# Side-chain swaps in an antibody Fv against a head decoration protein

The target is the head decoration protein from Hyphomicrobiales.

Target sequence: MTVLTEKLGPGSCIIQEGDHFYSRDVVVVAAGVGVTYPANTVLGKITASGKYAIYNPANNDGSQTVAAILIYPVTGEDEATVLRRHCQVKAPILNWFSGATDNQKTAGITALAALGIIAR

Starting Fv, numbered sequentially along each chain: VH: EVQLVESGGGLVKPGGSLRLSCAASGFTFSDYAMHWVRQAPGKGLEWVSSIKQSGSVTYYADSVKGRFTISRDNSGNSLFLQMNSLRVEDTAVYYCARAATKGNLMSARFNLANWGQGTLVTVSS VL: QSVLTQTPSASGTPGQRVTISCSGSRSNIGFSTVYWFQQFPGAAPQLLIYRNDKRASGVPARFSGSKSDTSASLAISGLRSEDEAHYYCAAVDFARRYLVFGGGTKVTVL

Predicted structure:
């Protein structure tokens, strides 16, 4: 039996954020040709280009460090709204890189706290 | 010189269909995202649909989703809008528009520097 | 209803300065840049201003745009009879993920 999982909607992980979308910024997200990052994807920032890609601690281009959480799905490369600071989010519904272990997810959550993003 | 010429408008009854065309010239058509924007008589502008350069990625306003289909023929330098299940509120002048630049980021593709003259669609019993 | 709110009309005599306001939200004008379009009766819209304050090619210097927080303004200094038209503000809305427009401002030259 194939299990069909409906993707969570935009902003579904947000518990609390600052007034007037203070916690949000618009950035360039680069998901790759034909690749879609779903809502709530944890992102890192590529140092050379300033673009955001899925966080993976094994990377060496800057995206090995958490930087934001994607609010709306992005396919390919586009501008998108992200959570960048000072908010509270639902940890269980964050989307991590493929193959992330529970220890890696916990480390990522701890690192998000340095941005003021409290994942519970 | 960039030219965009719409055609295919006309009078149609509710529930009917029309196919709009936009003939492009004066630029490399396949390099640019293309858009349809409409304006009801005496009303303001409303974005309808967009299509990226290859034609494989399309976007629709909620008011037209499931009824309208945007497409393009890059070899024939033409943009199309297939309009099905037409409603009275779809009555408008329909414009095709091109962005100022070849960029596909949201802010770049909506910098609508070039517009056609428009074609009138009237949906009436 | 239009997503952006514009004053519905403005008027002046030749030589006067006319200002058109446009009000939005953080999701559109706040996060994005503002476009202005000019539309003469019976004609297609034409891009007038982009990136808040940059004039499109061929647009006279008497047209100027500005943005502050979630609001924008278009000013026409030295008003001329050929400026009688409808003016529309627009911005990308990052919550809706498409271009949103104001309702338009009819400028009348008296």
């Amino acid at each position: 039996m194939t299990v069909l999982t409906e993707k969570l909607g935009p902003g579904s992980c947000i518990i609390q954020e600052g007034d007037h979308f203070y916690s949000r910024d618009v950035v360039v997200v680069a998901a790759g040709v034909g690749v879609t990052y779903p809502a709530n994807t944890v992102l890192g920032k590529i140092t050379a280009s300033g673009k955001y890609a899925i966080y993976n601690p094994a990377n060496n281009d800057g995206s090995q460090t958490v930087a934001a959480i994607l609010i709306y799905p992005v396919t390919g490369e586009d501008e998108a709204t992200v959570l960048r600071r000072h908010c509270q989010v639902k940890a269980p519904i964050l989307n991590w890189f493929s193959g992330a272990t529970d220890n890696q997810k916990t480390a990522g959550i701890t690192a998000l706290a340095a941005l003021g993003i409290i994942a519970r | 010189e960039v030219q965009l010429v719409e055609s295919g408008g006309g009078l149609v009854k509710p529930g009917g269909s029309l196919r709009l065309s936009c003939a492009a010239s004066g630029f490399t058509f396949s390099d640019y995202a293309m858009h349809w924007v409409r304006q009801a008589p005496g009303k303001g502008l409303e974005w309808v649909s967009s299509i990226k350069q290859s034609g494989s990625v399309t976007y629709y306003a909620d008011s037209v989703k499931g009824r309208f289909t945007i497409s393009r023929d890059n070899s024939g330098n033409s943009l199309f809008l297939q309009m099905n299940s037409l409603r009275v509120e779809d009555t408008a002048v329909y414009y095709c528009a091109r962005a100022a630049t070849k960029g596909n980021l949201m802010s770049a593709r909506f910098n609508l520097a070039n517009w056609g003259q428009g074609t009138l669609v009237t949906v009436s019993s | 209803q239009s997503v952006l709110t514009q004053t519905p009309s403005a008027s002046g005599t030749p030589g006067q300065r006319v200002t058109i306001s446009c009000s939005g939200s953080r999701s559109n004008i706040g996060f994005s840049t503002v476009y202005w379009f000019q539309q003469f009766p019976g004609a297609a819209p034409q891009l007038l201003i982009y990136r808040n304050d940059k004039r499109a090619s061929g647009v006279p210097a008497r047209f100027s745009g500005s943005k502050s927080d979630t609001s924008a303004s278009l000013a026409i200094s030295g008003l001329r009879s050929e400026d009688e038209a409808h003016y529309y503000c627009a911005a990308v809305d990052f919550a809706r993920r498409y271009l949103v427009f104001g309702g338009g401002t009819k400028v009348t030259v008296l």

All structures and binding outcomes described here were computed rather than measured.

## VH S107R/VL R26Y

The first variant made two swaps. VH Ser107, in CDR-H3, had hydrogen-bonded to target Glu79, while VL Arg26, in CDR-L1, had rested against target His20 and Phe21 and hydrogen-bonded to their backbone.

The pair was predicted to strengthen binding and became the parent sequence. VH Arg107 kept a backbone hydrogen bond to Glu79 and added packing and a salt bridge. VL Tyr26 lay against the same two target rings and hydrogen-bonded to His20. Either charge pairing or aromatic packing could have supplied the gain.

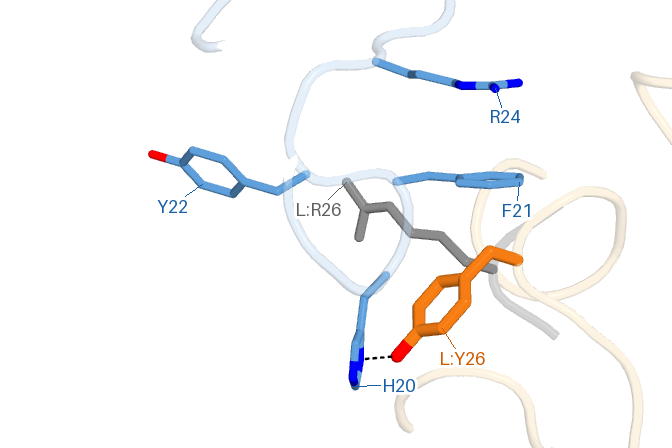
VL R26Y near target His20 and Phe21, with the old side chain gray, the new one orange and target residues blue. Each close-up shows one of several predicted models, with close polar atoms joined by dashes; the text goes by what most predictions agree on, which may be fewer bonds.

## VH R107L/VL F94P

VH Arg107 had been paired with target Glu79, and VL Phe94, in CDR-L3, had covered target Val26, Glu79 and Thr81.

The calculation strongly disfavored this variant, which was dropped. No reliable pose emerged. Leucine cannot form a salt bridge, and proline replaces a broad ring with a backbone constraint, so both swaps were plausible culprits.

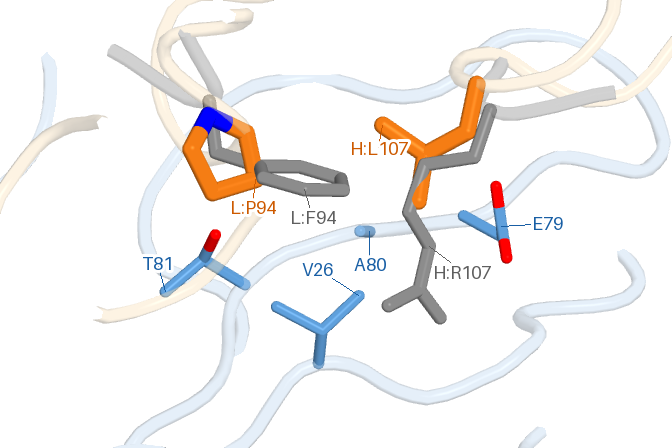
VL F94P/VH R107L with target Val26, Glu79, Ala80 and Thr81.

## VH L105V

In CDR-H3, VH Leu105 had nestled against target Val28 and the strand from Glu77 to Glu79.

Computed binding fell sharply, and the parent sequence stayed. The complex could not be modelled with confidence. Valine is also hydrophobic, but it is shorter and branches next to the backbone, which suggested that this site depended on leucine's reach and shape.

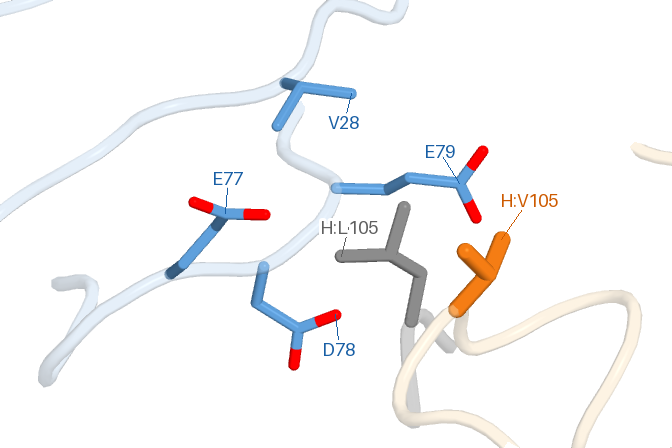
VH L105V laid onto the parent pose, with target Val28, Glu77, Asp78 and Glu79.

## VL Y26F

This swap removed the hydroxyl from VL Tyr26, which had touched target His20 and Phe21 and hydrogen-bonded to His20.

Predicted binding was essentially unchanged, and tyrosine was retained. VL Phe26 lost the hydrogen bond but contacted both target residues, so the ring appeared to matter more than the hydroxyl.

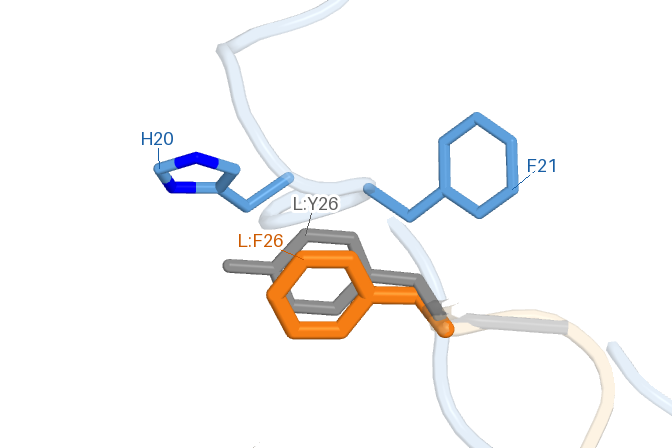
VL Y26F beside target His20 and Phe21.

## VH L105G/M106L/R107S/VL Y26R

Three neighboring CDR-H3 residues changed along with one in CDR-L1. VH Leu105 had packed against target Val28 and Glu77 to Glu79, the VH Met106 backbone had hydrogen-bonded to target Asp78, and VH Arg107 had paired with Glu79. VL Tyr26 had contacted target His20 and Phe21.

The variant was predicted to bind much more weakly and was discarded, with no trustworthy pose to inspect. It undid the earlier favorable pair and removed the side chain at VH 105, where even valine had been poorly tolerated. Those losses offered a likely explanation, leaving the effect of VH M106L unresolved.

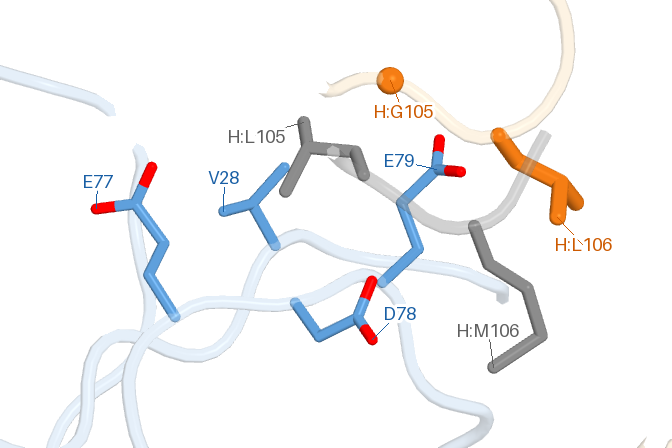
VH L105G/M106L laid onto the parent pose, with target Val28, Glu77, Asp78 and Glu79.

## VH R107F

An aromatic ring replaced VH Arg107, which had engaged target Glu79 through packing, a salt bridge and a backbone hydrogen bond.

This was expected to reduce affinity greatly, so arginine stayed. VH Phe107 kept the backbone bond and packed against target Val26 and Glu79, but the pose shifted. Despite some new contacts, VH Leu105 left target Val28 and Glu77, and VH Arg109 lost its salt bridge to Asp78. Fitting a rigid, uncharged ring apparently cost the neighboring residues their hold.

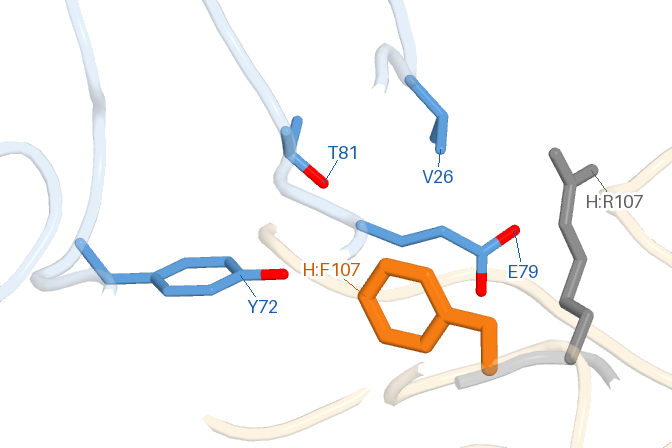
VH R107F with target Val26, Tyr72, Glu79 and Thr81.

## VL A95M

VL Ala95, in CDR-L3, had sat against Tyr72 in a target loop.

The calculation showed no real preference for methionine, and the swap was not kept. VL Met95 only grazed target Arg24 and Tyr72, suggesting that the longer side chain found no pocket to fill.

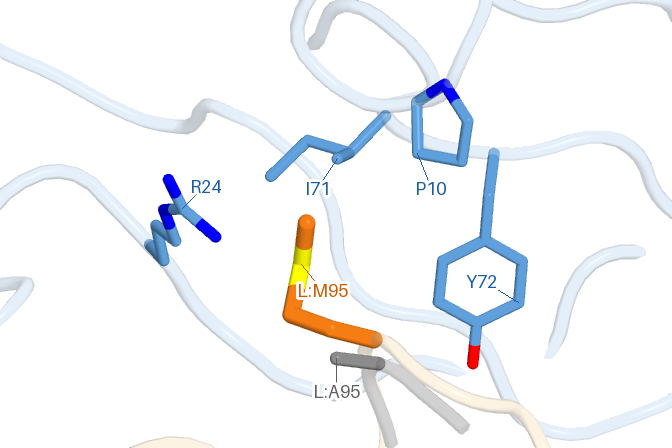
VL A95M near target Pro10, Arg24, Ile71 and Tyr72.

## VL F31E

A negative charge replaced VL Phe31 in CDR-L1, whose ring had spanned target Phe21, Arg24, Val26 and Thr81.

Computed binding went up, making this the parent sequence. VL Glu31 gave up target Phe21 and Val26, but formed a salt bridge with Arg24 and hydrogen bonds to Tyr72 and Thr81. Giving Arg24 an acidic partner probably outweighed the lost hydrophobic contact.

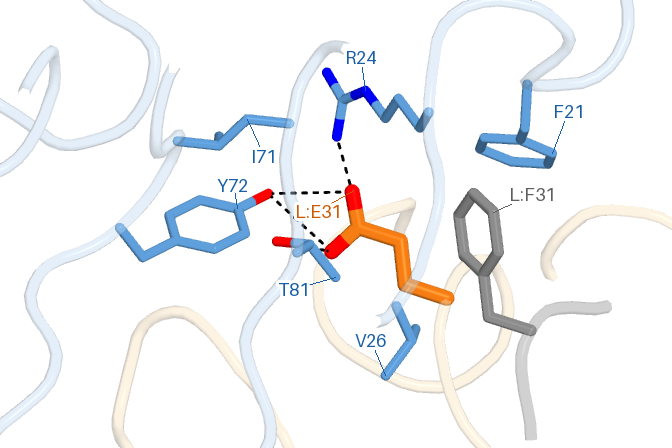
VL F31E among target Phe21, Arg24, Val26, Tyr72 and Thr81.

## VH V57I

VH Val57, in CDR-H2, had made no lasting contact with the target.

Predicted affinity stayed about level, and the parent sequence was kept. VH Ile57 did not engage the target either, as might be expected for a conservative swap outside the contact surface.

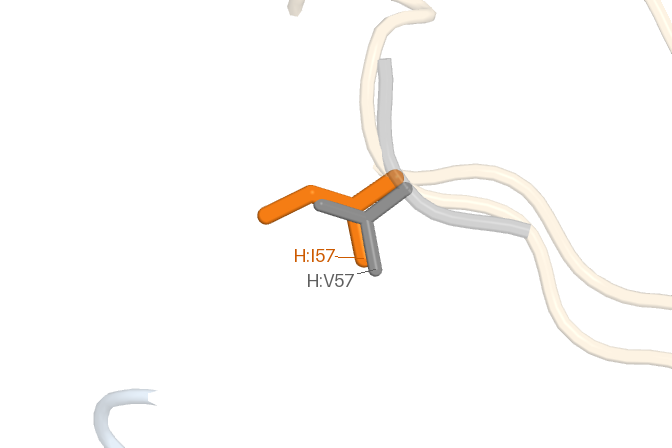
VH V57I, with no target residue close enough to be drawn.

## VH K52R/N104V/VL S27D/E31F

VH Lys52, in CDR-H2, had only brushed target Glu77, as VH Asn104, in CDR-H3, had brushed Asp78. In CDR-L1, VL Ser27 had touched target Tyr72, and VL Glu31 had bonded to Arg24, Tyr72 and Thr81.

Together the swaps were favored by the calculation, and all four were carried forward. VH Arg52 formed a salt bridge with target Asp78 and a hydrogen bond to the Glu77 backbone, while VH Val104 made no consistent contact. VL Asp27 took over the salt bridge to target Arg24 and the hydrogen bond to Tyr72, and VL Phe31 recovered its earlier packing. CDR-L1 now supplied both an acid and a ring, a plausible advantage, although no single swap could be credited.

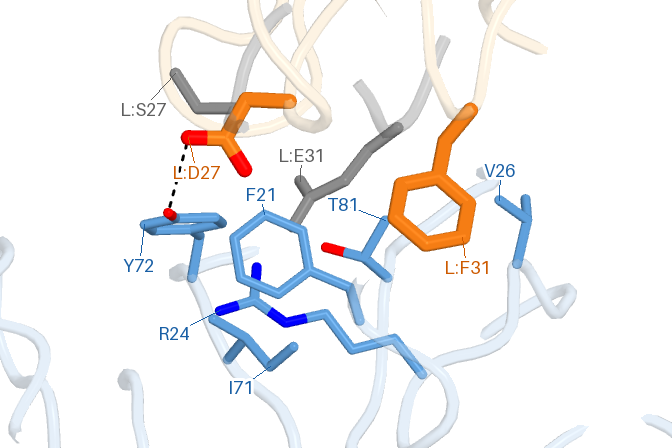
VL E31F/S27D with target Phe21, Arg24, Val26, Tyr72 and Thr81.

## VL F31E alongside Asp27

Glutamate again replaced VL Phe31, which had covered target Phe21, Arg24, Val26 and Thr81.

This time the swap was predicted to weaken binding, and phenylalanine remained. VL Glu31 paired with target Arg24 and hydrogen-bonded to Thr81, but lost Phe21 and Val26. With VL Asp27 already serving Arg24, a second acid probably added too little to pay for the missing ring. The value of a swap thus depended on the sequence around it.

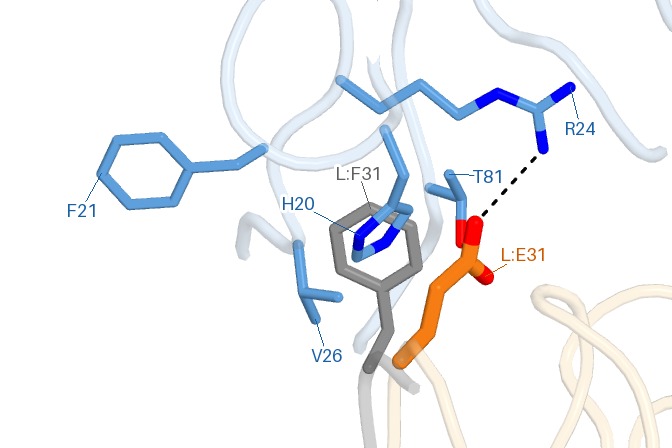
VL F31E near target Phe21, Arg24, Val26 and Thr81.

## VH M106S/VL F31L

VH Met106 had held target Asp78 through a backbone hydrogen bond, and VL Phe31 had lain across target Phe21, Arg24, Val26 and Thr81.

Computed binding dropped steeply, and neither swap was adopted. VH Ser106 added hydrogen bonds to target Asp78 and Glu79, but VL Leu31 reached only Val26, and VL Phe94 lost target Ala80 and Thr81. Extra hydrogen bonds apparently did not offset the thinner packing, though the two swaps' effects could not be separated.

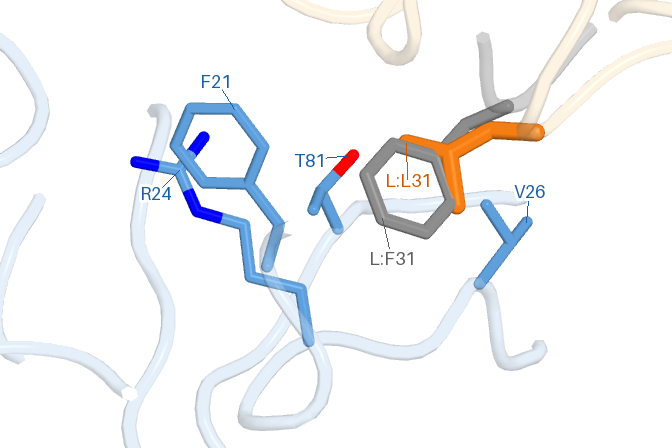
VL F31L with target Phe21, Arg24, Val26 and Thr81.

## VH M106L

Leucine alone now replaced VH Met106, whose steady contact had been the backbone hydrogen bond to target Asp78.

The swap was expected to enhance affinity and entered the parent sequence. VH Leu106 made the same bond, so the contacts did not explain the gain. A less flexible hydrophobic side chain may have steadied CDR-H3.

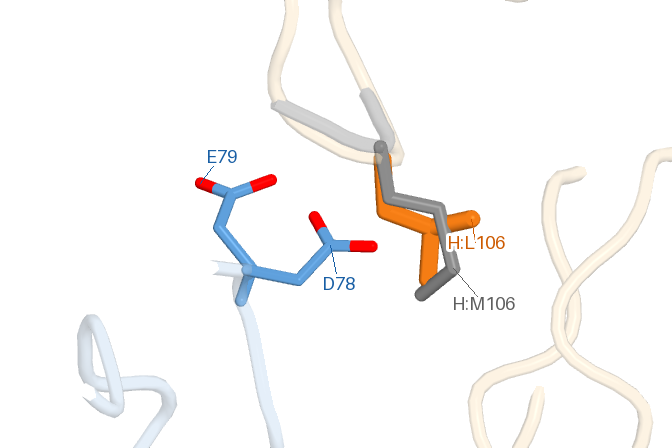
VH M106L beside target Asp78 and Glu79.

## VH L106G

This swap removed the side chain of VH Leu106, whose backbone had bonded to target Asp78.

The variant was heavily disfavored by the calculation and set aside. It gave no dependable pose. Glycine can make the same backbone bond in principle, so the loss suggested that the side chain helped hold the loop in shape.

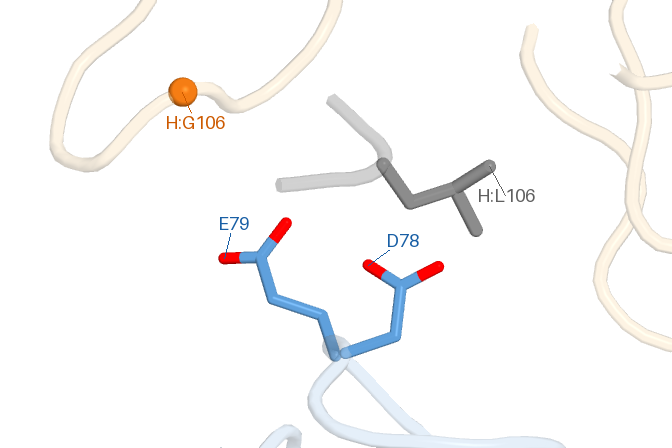
VH L106G laid onto the parent pose, with target Asp78 and Glu79.

## VL R97Y

In the parent sequence, VL Arg97 of CDR-L3 had touched target Val74, formed a salt bridge with Asp78 and hydrogen-bonded to the Glu79 backbone.

Tyrosine was predicted to bind more weakly, so arginine was kept. VL Tyr97 packed against target Asp78 and hydrogen-bonded to it, but lost the other contacts. A neutral ring was probably a poorer match for this acidic stretch.

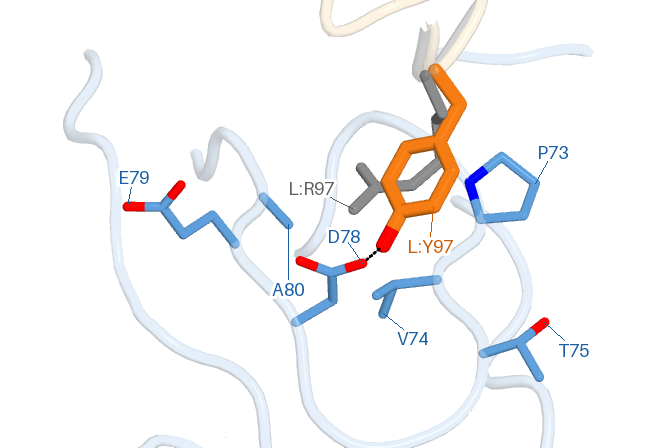
VL R97Y with target Val74, Asp78 and Glu79.

## What the predictions favor against this target

The best design carried VH K52R/N104V/M106L/S107R and VL R26Y/S27D. It was predicted to bind far more tightly than the starting Fv, with a confidently modelled interface.

Final sequence: VH: EVQLVESGGGLVKPGGSLRLSCAASGFTFSDYAMHWVRQAPGKGLEWVSSIRQSGSVTYYADSVKGRFTISRDNSGNSLFLQMNSLRVEDTAVYYCARAATKGVLLRARFNLANWGQGTLVTVSS VL: QSVLTQTPSASGTPGQRVTISCSGSYDNIGFSTVYWFQQFPGAAPQLLIYRNDKRASGVPARFSGSKSDTSASLAISGLRSEDEAHYYCAAVDFARRYLVFGGGTKVTVL

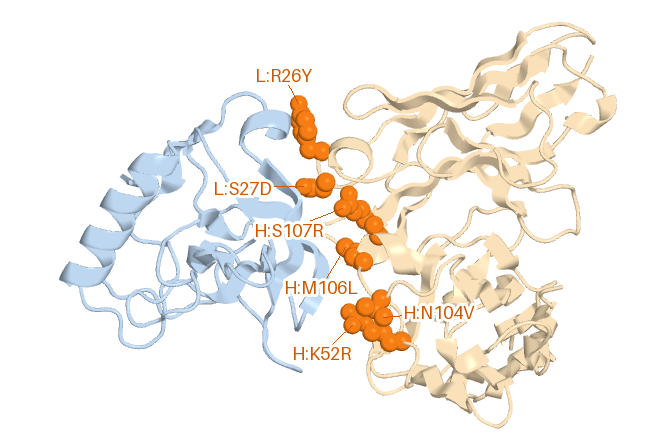
The whole final complex, with the target pale blue, the binder pale orange and side chains that differ from the start as orange spheres.

The predictions favored positive charge around the target's acidic strand, with VH Arg52, VH Arg109 and VL Arg97 pairing with Asp78, and VH Arg107 with Glu79. Leucine was preferred at VH 105, which packed along that strand, and at VH 106, whose backbone bonded to it.

On the neighboring surface, the calculations favored aromatic rings and a single acid. Tyrosine or phenylalanine at VL 26 met target His20 and Phe21, VL Phe31 and Phe94 shared target Val26 and Thr81, and VL Asp27 engaged target Arg24 and Tyr72.

The predictions argued against shrinking VH 105 or 106, putting rings in place of arginine at VH 107 or VL 97, and trading VL Phe31 for an acid once target Arg24 had a partner. Extra bulk at VH 57 or VL 95 brought no computed benefit.